# Side-chain swaps in a minibinder against a DUF2914 protein

The target is a DUF2914 domain-containing protein from a Myxococcales bacterium, possibly just one domain of it.

Target sequence: MAQTEAPATAATAEVKAAKGVENREPVEEGTTFAAGTTVWCWSLLRNSEGAAKHVWKKDGKPVWTANHKIRSKRWTTYSRRKLSKPGSYSVDVLGADDAVLGSVSFTIE

The binder is a helical miniprotein of 81 residues.

Starting sequence: MTLEQLEDAAADIMEDAQEDEDFQDAGARILKTARKGGVDVALELARELVEDRKSYLAQKYAEQRKKLLRLVEAYAESLSQ

Folding the sequences together gives this model.
């Protein structure tokens, strides 16, 4: 018998930074925001059911983790922070095994 | 209706009820059941979800819960065509 296990569909994440999220879509997506802006990290995960995380970083160092439950093979989730300090920021989206599925970077000026 | 279409539409409905974790958890269970071919059981679970109005959140998101039931009903009907 040929070995016939269906290949596991790879987990993926599309990740964006924006000024808001409405109807599960990012609003005013960007890469640079003014100090004092509430920035949203929007992500669309596929084939990554279970636990997920948004790990927010400033200057490459983790500063906050938002925990998410992913309840379908396609799932939108998001987190947000008001960011008053200028600098280089990023958010990593981690899957259930802490694999980095995607990231977004942006600047606060 | 395909299973993928069911899952995508169900995700939209559950995501509209972001704070109702009991609804979202029940929805995930319904989808896993349908994925395994247990459509009658998935329908029963969806009916129970709609009938459960014990909490404030269940009442607040009653319309989304009903939408999920209608979606599962449509999926089940499509399989009998």
């Amino acid at each position: 018998m040929a070995q016939t296990e269906a290949p596991a569909t790879a987990a993926t994440a599309e990740v964006k930074a924006a000024k808001g999220v409405e109807n599960r879509e990012p609003v005013e997506e960007g890469t640079t925001f003014a100090a004092g802006t509430t920035v949203w990290c929007w992500s669309l995960l596929r084939n990554s059911e279970g636990a997920a995380k948004h790990v927010w970083k400033k200057d490459g160092k983790p500063v906050w983790t938002a925990n998410h439950k992913i309840r379908s093979k396609r799932w939108t989730t998001y987190s947000r922070r008001k960011l008053s300090k200028p600098g280089s920021y990023s958010v990593d989206v981690l899957g259930a095994d802490d694999a980095v599925l995607g990231s977004v970077s942006f600047t606060i000026e | 209706m395909t299973l993928e279409q069911l899952e995508d539409a169900a995700a939209d409905i559950m995501e509209d009820a972001q704070e109702d974790e009991d609804f979202q958890d029940a929805g995930a269970r319904i989808l896993k059941t349908a994925r395994k071919g247990g459509v009658d059981v998935a329908l029963e679970l969806a009916r129970e979800l709609v009938e459960d109005r014990k909490s404030y959140l269940a009442q607040k998101y009653a319309e989304q819960r009903k939408k999920l039931l209608r979606l599962v009903e449509a999926y089940a009907e499509s399989l009998s065509q």

The target's site comprises strand residues Lys69, Arg74, Trp75, Thr76 and Tyr78 and loop residues Arg24, Glu49, Arg71, Ser72 and Lys73. All structures and binding outcomes here are computed predictions, not measurements. Swaps are always in the binder, and each mutant is compared with the parent, the best design so far.

## 1. E7Y, D8Q, D16Q

In binder helix 1, Glu7 grazes target Ser72 and Lys73, Asp8 lies against target Arg74 with a backbone hydrogen bond, and Asp16 forms a salt bridge with target Arg24. What follows from neutralizing all three?

Result: Predicted affinity is far lower, and no reliable pose emerges. Removing acids beside a basic site probably weakens the attraction.

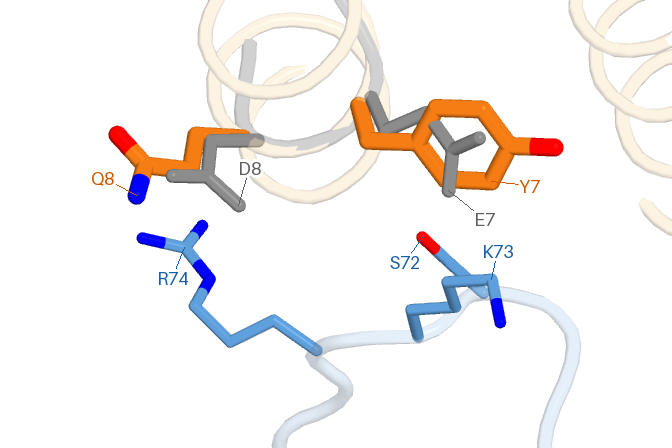
D8Q and E7Y, overlaid on the parent's pose near target Ser72, Lys73 and Arg74, with old side chains gray, new ones orange and target residues blue. Only one of the repeated predictions is pictured each time, with dashes for its possible hydrogen bonds; some don't hold up in repeat predictions, and the text doesn't count them.

## 2. E15N, E21Q, Q24D

Binder Glu15 rests on target Arg24, Trp75 and Thr76, salt-bridging the arginine and hydrogen-bonding the threonine. In helix 2, Glu21 brushes target Arg71, while Gln24 hydrogen-bonds it and leans on it and Trp75. How does the mutant fare?

Result: It comes out far behind in the prediction, with its placement uncertain. The shorter Asn15 and Asp24 may cover Trp75 poorly.

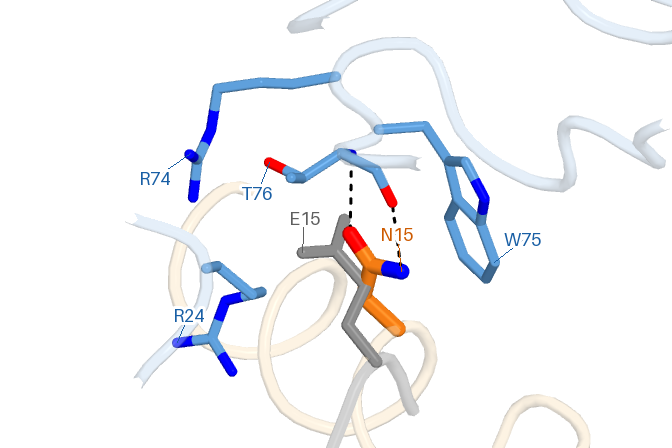
E15N beside target Arg24, Arg74, Trp75 and Thr76.

## 3. A11I, E15Q, A28M

Binder Ala11 touches target Trp75, and Ala28 touches target Arg71. What if both grow while Glu15, the partner of target Arg24, loses its charge?

Result: Predicted affinity is lower, and the pose is unreliable. Crowding at either alanine or the lost charge could contribute.

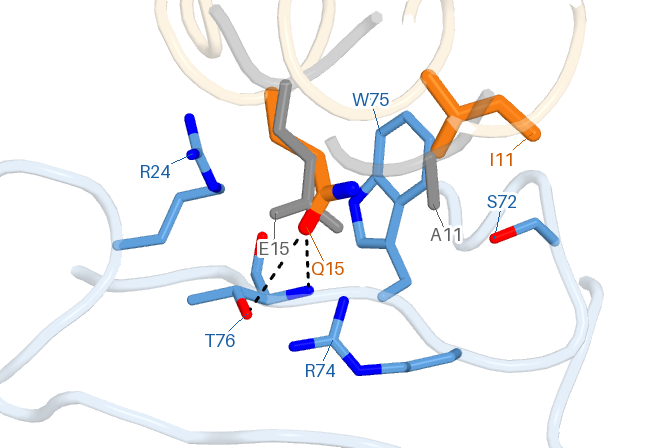
E15Q and A11I with target Arg24, Ser72, Arg74, Trp75 and Thr76.

## 4. A28V

Binder Ala28, in helix 2, sits against target Arg71. What does valine alone do there?

Result: The mutant falls far behind in the prediction and has no dependable pose. Valine branches close to the backbone and suits helices less well than alanine, so it may crowd Arg71 or unsettle the helix.

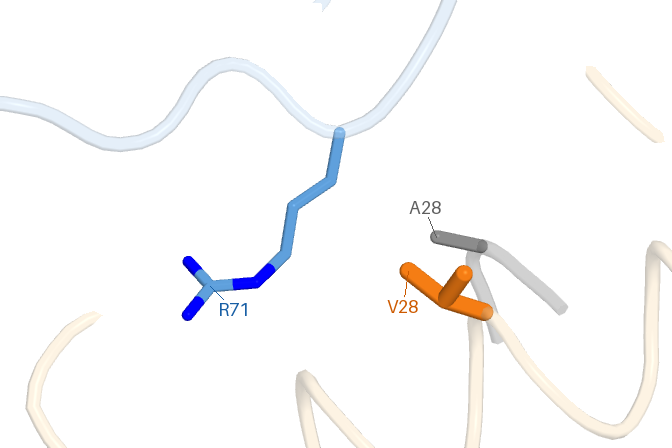
A28V next to target Arg71.

## 5. Q24Y, A28Y, R35D

Binder Gln24 and Ala28 both meet target Arg71. Binder Arg35 pairs with target Glu49 but also lies against the like-charged Lys73. How do two tyrosines and a charge reversal compare?

Result: Predicted affinity drops sharply, with no trustworthy pose. The rings may be too bulky, and Asp35 could repel Glu49.

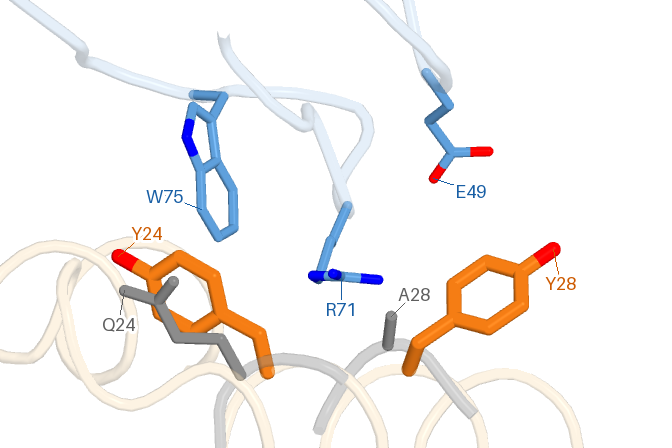
Q24Y and A28Y among target Glu49, Arg71 and Trp75.

## 6. E15K, Q24E, R35L

Binder Glu15 pairs with target Arg24, binder Gln24 hydrogen-bonds target Arg71, and binder Arg35 pairs with target Glu49. What happens when all three change charge?

Result: This mutant lands far behind in the prediction, without a settled pose. Lys15 would face a like charge, and Leu35 cannot form a salt bridge.

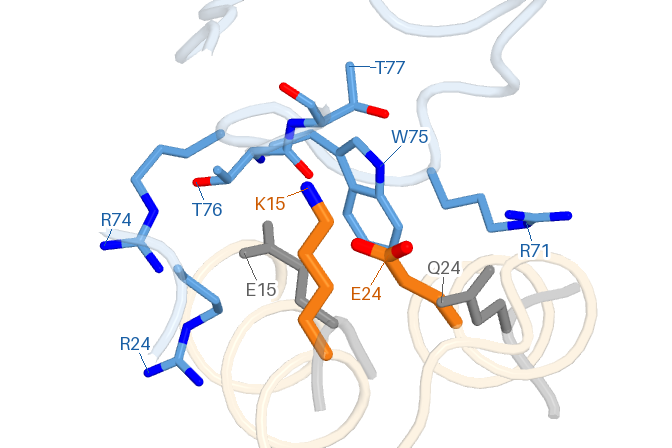
E15K and Q24E, overlaid on the parent's pose, with target Arg24, Arg71, Arg74, Trp75, Thr76 and Thr77.

## 7. E15M

Binder Glu15 lies across target Arg24, Trp75 and Thr76, with a salt bridge to the first and hydrogen bonds to the last. How does methionine compare?

Result: Predicted affinity is far higher, and this mutant becomes the parent. Met15 covers the same residues without those polar bonds. Binder Asp8 trades packing on target Arg74 for a salt bridge, Gln18 gains a hydrogen bond to target Tyr78, and Ala11 loses its packing on Trp75. A long, flexible, nonpolar chain probably suits this patch because it fits against tryptophan without the cost of stripping water from a charge.

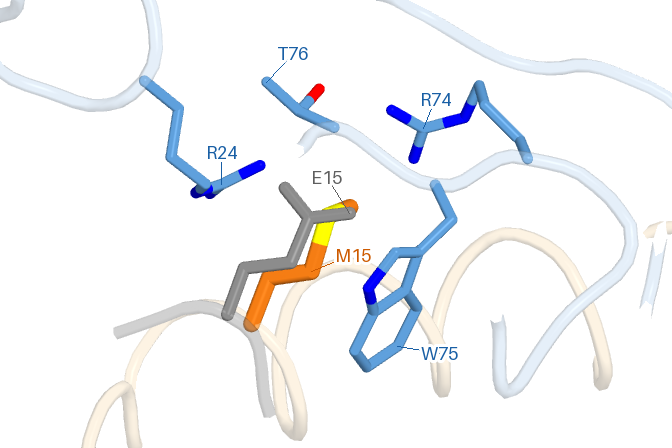
E15M beside target Arg24, Arg74, Trp75 and Thr76.

## 8. L6F, Q18E, Q24K

Binder Leu6 has no steady target contact, loop residue Gln18 hydrogen-bonds target Tyr78, and Gln24 touches target Arg71 and Trp75, hydrogen-bonding the arginine. What do these swaps do together?

Result: The mutant comes out ahead in the prediction, and all three carry forward. Phe6 makes no steady contact, and Glu18 keeps the Tyr78 bond. Lys24 loses its hydrogen bond but still lies on Arg71 and Trp75, despite the like charge. Binder Glu21 now pairs with Arg71, Leu31 meets target Ser72, and Ala11 returns to Trp75. These gains may outweigh the repulsion, though no single swap can be credited.

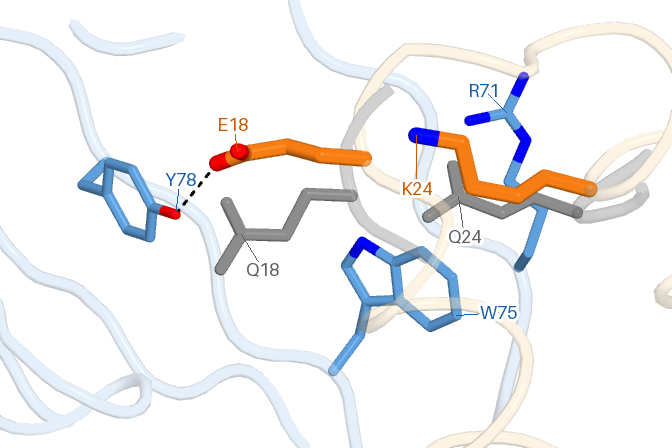
Q24K and Q18E with target Arg71, Trp75 and Tyr78.

## 9. D8S, M15A, E21L

Binder Asp8 and Glu21 form salt bridges with target Arg74 and Arg71, respectively, while Met15 covers target Arg24, Trp75 and Thr76. Where do serine, alanine and leucine leave the design?

Result: It is far behind in the prediction, with no reliable pose. Both charge pairs become impossible, and alanine probably leaves a gap over Trp75.

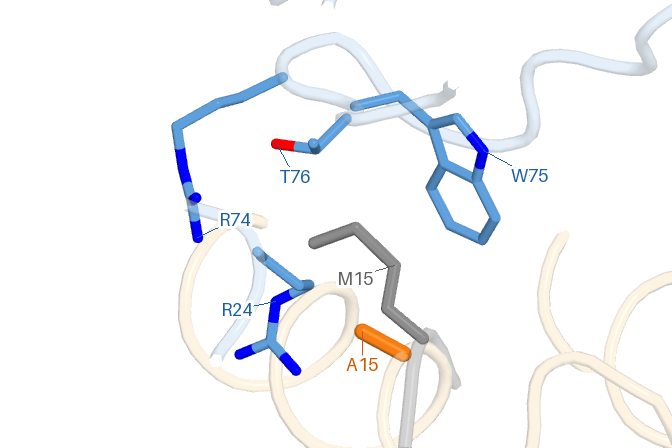
M15A, overlaid on the parent's pose, with target Arg24, Arg74, Trp75 and Thr76.

## 10. E7Q, E21K, D25N

Binder Glu7 skims target Ser72 and Lys73. Glu21 pairs with target Arg71, and Asp25 with both Lys69 and Arg71. What is the effect of a more positive binder?

Result: Predicted affinity is much lower, and the pose is uncertain. Arg71 would lose its acidic partners and face another lysine, a likely cause.

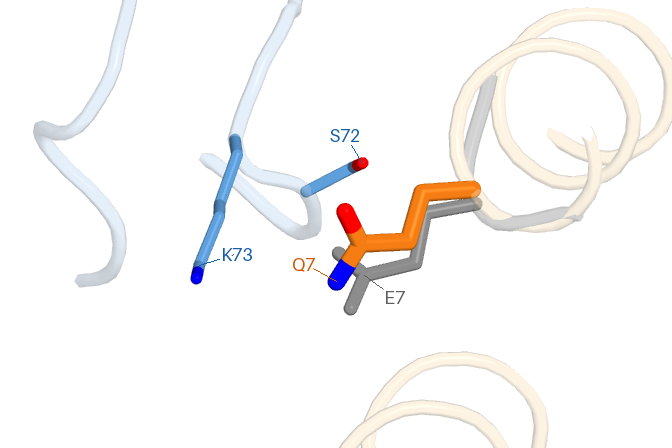
E7Q, overlaid on the parent's pose, near target Ser72 and Lys73.

## 11. A11L, E18D, E21D

Binder Ala11 touches target Trp75, Glu18 hydrogen-bonds target Tyr78, and Glu21 pairs with target Arg71. What if the alanine grows and the acids shorten?

Result: The mutant trails far behind in the prediction, lacking a dependable pose. Charge is unchanged, which suggests a problem of fit: leucine may crowd the site, or the aspartates may fall short.

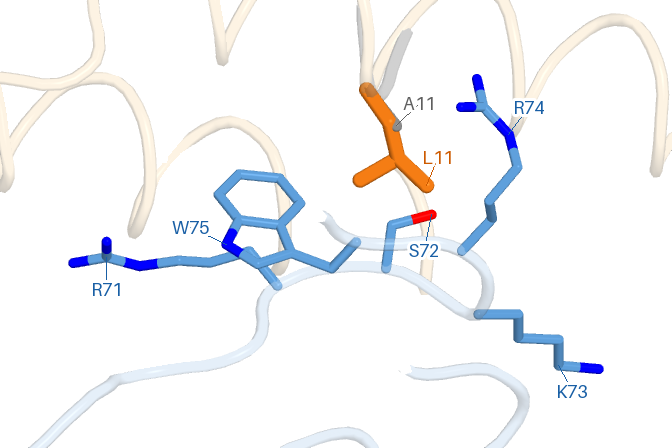
A11L, overlaid on the parent's pose, with target Arg71, Ser72, Lys73, Arg74 and Trp75.

## 12. A11T, E21P, D25E

Binder Ala11 rests on target Trp75, Glu21 pairs with target Arg71, and Asp25 bridges Lys69 and Arg71. How does this combination do?

Result: Predicted affinity is far lower. Thr11 hydrogen-bonds target Ser72 and touches it, Arg74 and Trp75. However, Pro21 has no steady contact, Glu25 pairs only with Arg71, and binder Ala28 and Leu31 lose their packing. Helix 2's losses probably outweigh the new contacts.

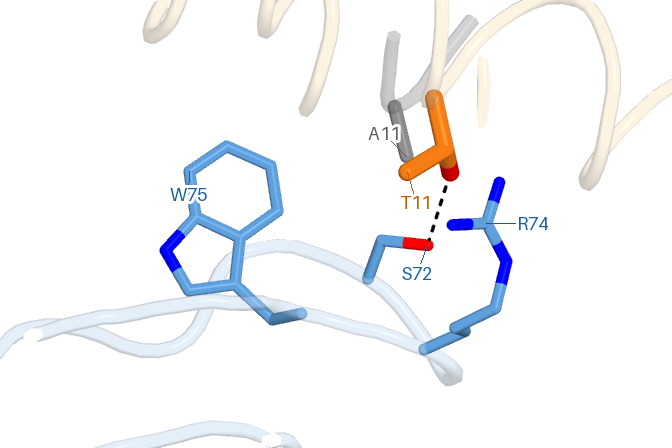
A11T beside target Ser72, Arg74 and Trp75.

## 13. E44S, L45I, Q64N

Binder Glu44 and Leu45 in helix 3 and Gln64 in helix 4 have no steady target contact. What comes of changing them?

Result: The mutant comes out ahead in the prediction and becomes the parent. The new residues make no steady contact either, so the interface does not explain the gain.

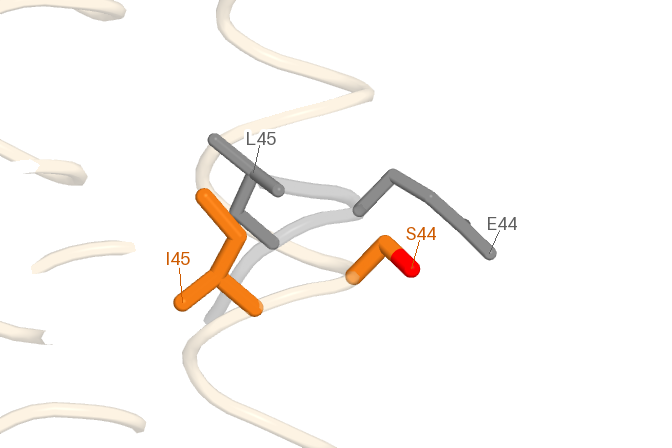
E44S and L45I, with no target residue close enough to draw.

## 14. M14L, D16S, D25K

Binder Met14 lies on target Trp75, Asp16 pairs with target Arg24, and Asp25 pairs with target Lys69 and Arg71. How does this mutant compare?

Result: Predicted affinity falls steeply. Leu14 still meets Trp75, but Ser16 only grazes Arg24 and Lys25 only grazes Arg71. Binder Lys24 no longer has its charge near Arg71, and Leu31 leaves target Ser72. The missing salt bridges are the likeliest cause.

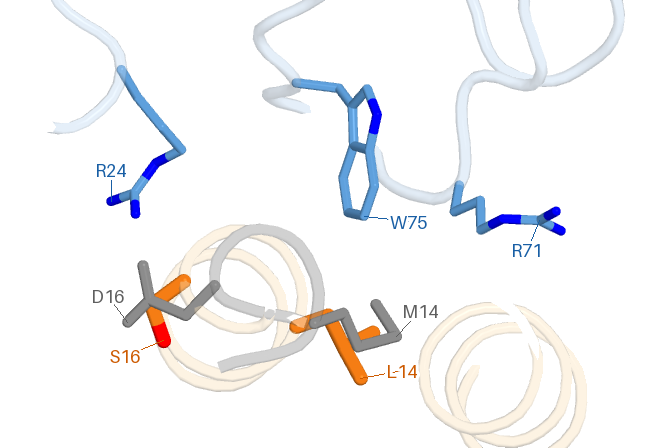
M14L and D16S with target Arg24, Arg71 and Trp75.

## 15. A11D, E21W, R35K

Binder Ala11 now lightly touches target Ser72, Arg74 and Trp75. Glu21 pairs with target Arg71, and Arg35 with target Glu49. What do these swaps bring?

Result: The mutant finishes far behind in the prediction, with its placement unresolved. Asp11 may bury a charge beside Trp75, while Trp21 gives up a salt bridge.

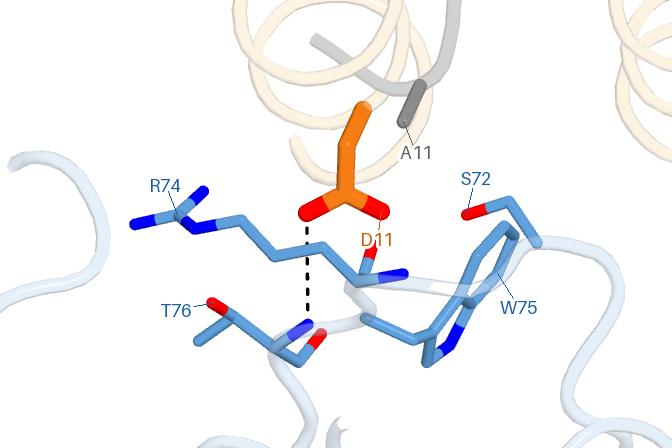
A11D near target Ser72, Arg74, Trp75 and Thr76.

## 16. A28E, L31F, R35A

Along binder helix 2, Ala28 touches target Arg71, Leu31 touches target Ser72, and Arg35 pairs with target Glu49 near Lys73. What happens when all three change?

Result: Predicted affinity is lower. Glu28 rests on Arg71 and forms a salt bridge with it, but sits near the like-charged Glu49. Phe31 keeps the Ser72 contact, and Ala35 has no steady partner. Binder Asp8, Asp12 and Glu18 gain packing on target Arg74, Arg24 and Tyr78, respectively. Trading attraction for repulsion at Glu49 may cancel these gains.

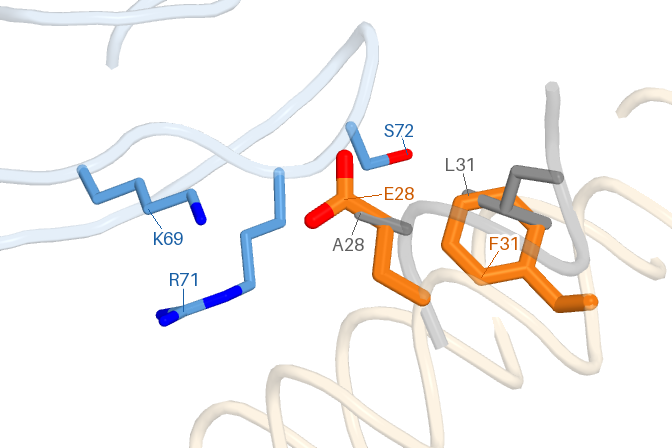
A28E and L31F with target Lys69, Arg71 and Ser72.

## 17. D8L, D12E, D16W

Binder Asp8 pairs with target Arg74, Asp16 with target Arg24, and Asp12 with both. How do larger side chains fare here?

Result: The prediction puts the mutant far behind, with no reliable pose. Leucine and tryptophan cannot pair with the arginines, and Glu12 apparently does not compensate.

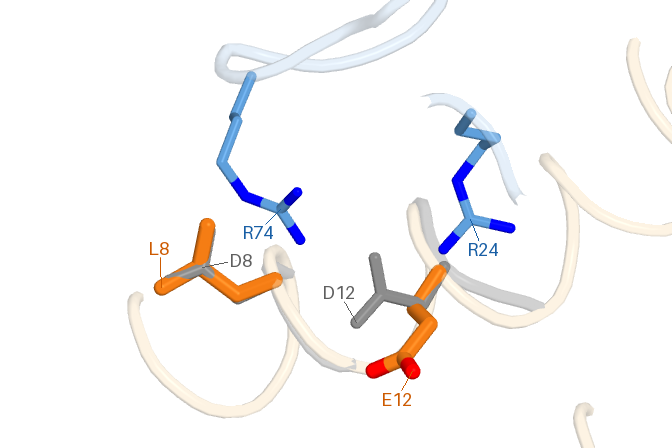
D8L and D12E, overlaid on the parent's pose, with target Arg24 and Arg74.

## What this target wants

Mutant 13 is the best overall, carrying L6F, E15M, Q18E, Q24K, E44S, L45I and Q64N. Its modelled interface is confident, and its predicted affinity is far higher than the starting design's.

Final sequence: MTLEQFEDAAADIMMDAEEDEDFKDAGARILKTARKGGVDVALSIARELVEDRKSYLAQKYAENRKKLLRLVEAYAESLSQ

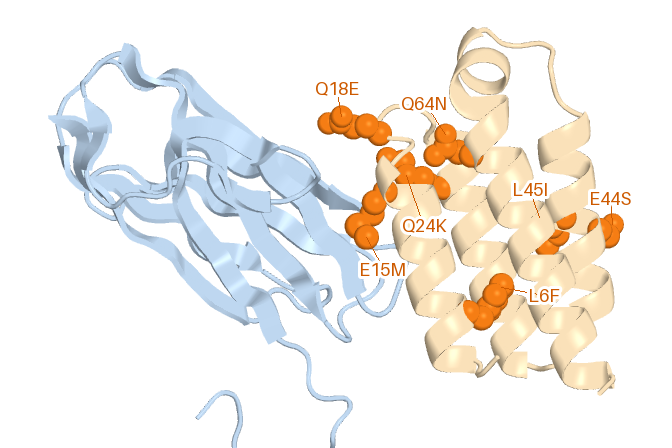
The final complex, with the target pale blue, the binder pale orange and side chains that differ from the start as orange spheres.

The predictions favor a nonpolar center ringed by acids. Binder Met14, Met15 and the long chain of Lys24 cover target Trp75, with methionine at 15 the one gain traced to a single swap. Binder Asp8, Asp12 and Asp16 engage target Arg24 and Arg74, while Glu21 and Asp25 engage target Arg71, Asp25 also reaching Lys69. At the edges, binder Glu18 hydrogen-bonds target Tyr78, Leu31 meets target Ser72, and Arg35 pairs with target Glu49.

The predictions disfavor removing or reversing the acids that face the target's basic residues, shortening binder position 15, giving up Arg35, or enlarging Ala11 or Ala28. Of these, only A28V is tested alone, so the other cautions are inferences from combined swaps.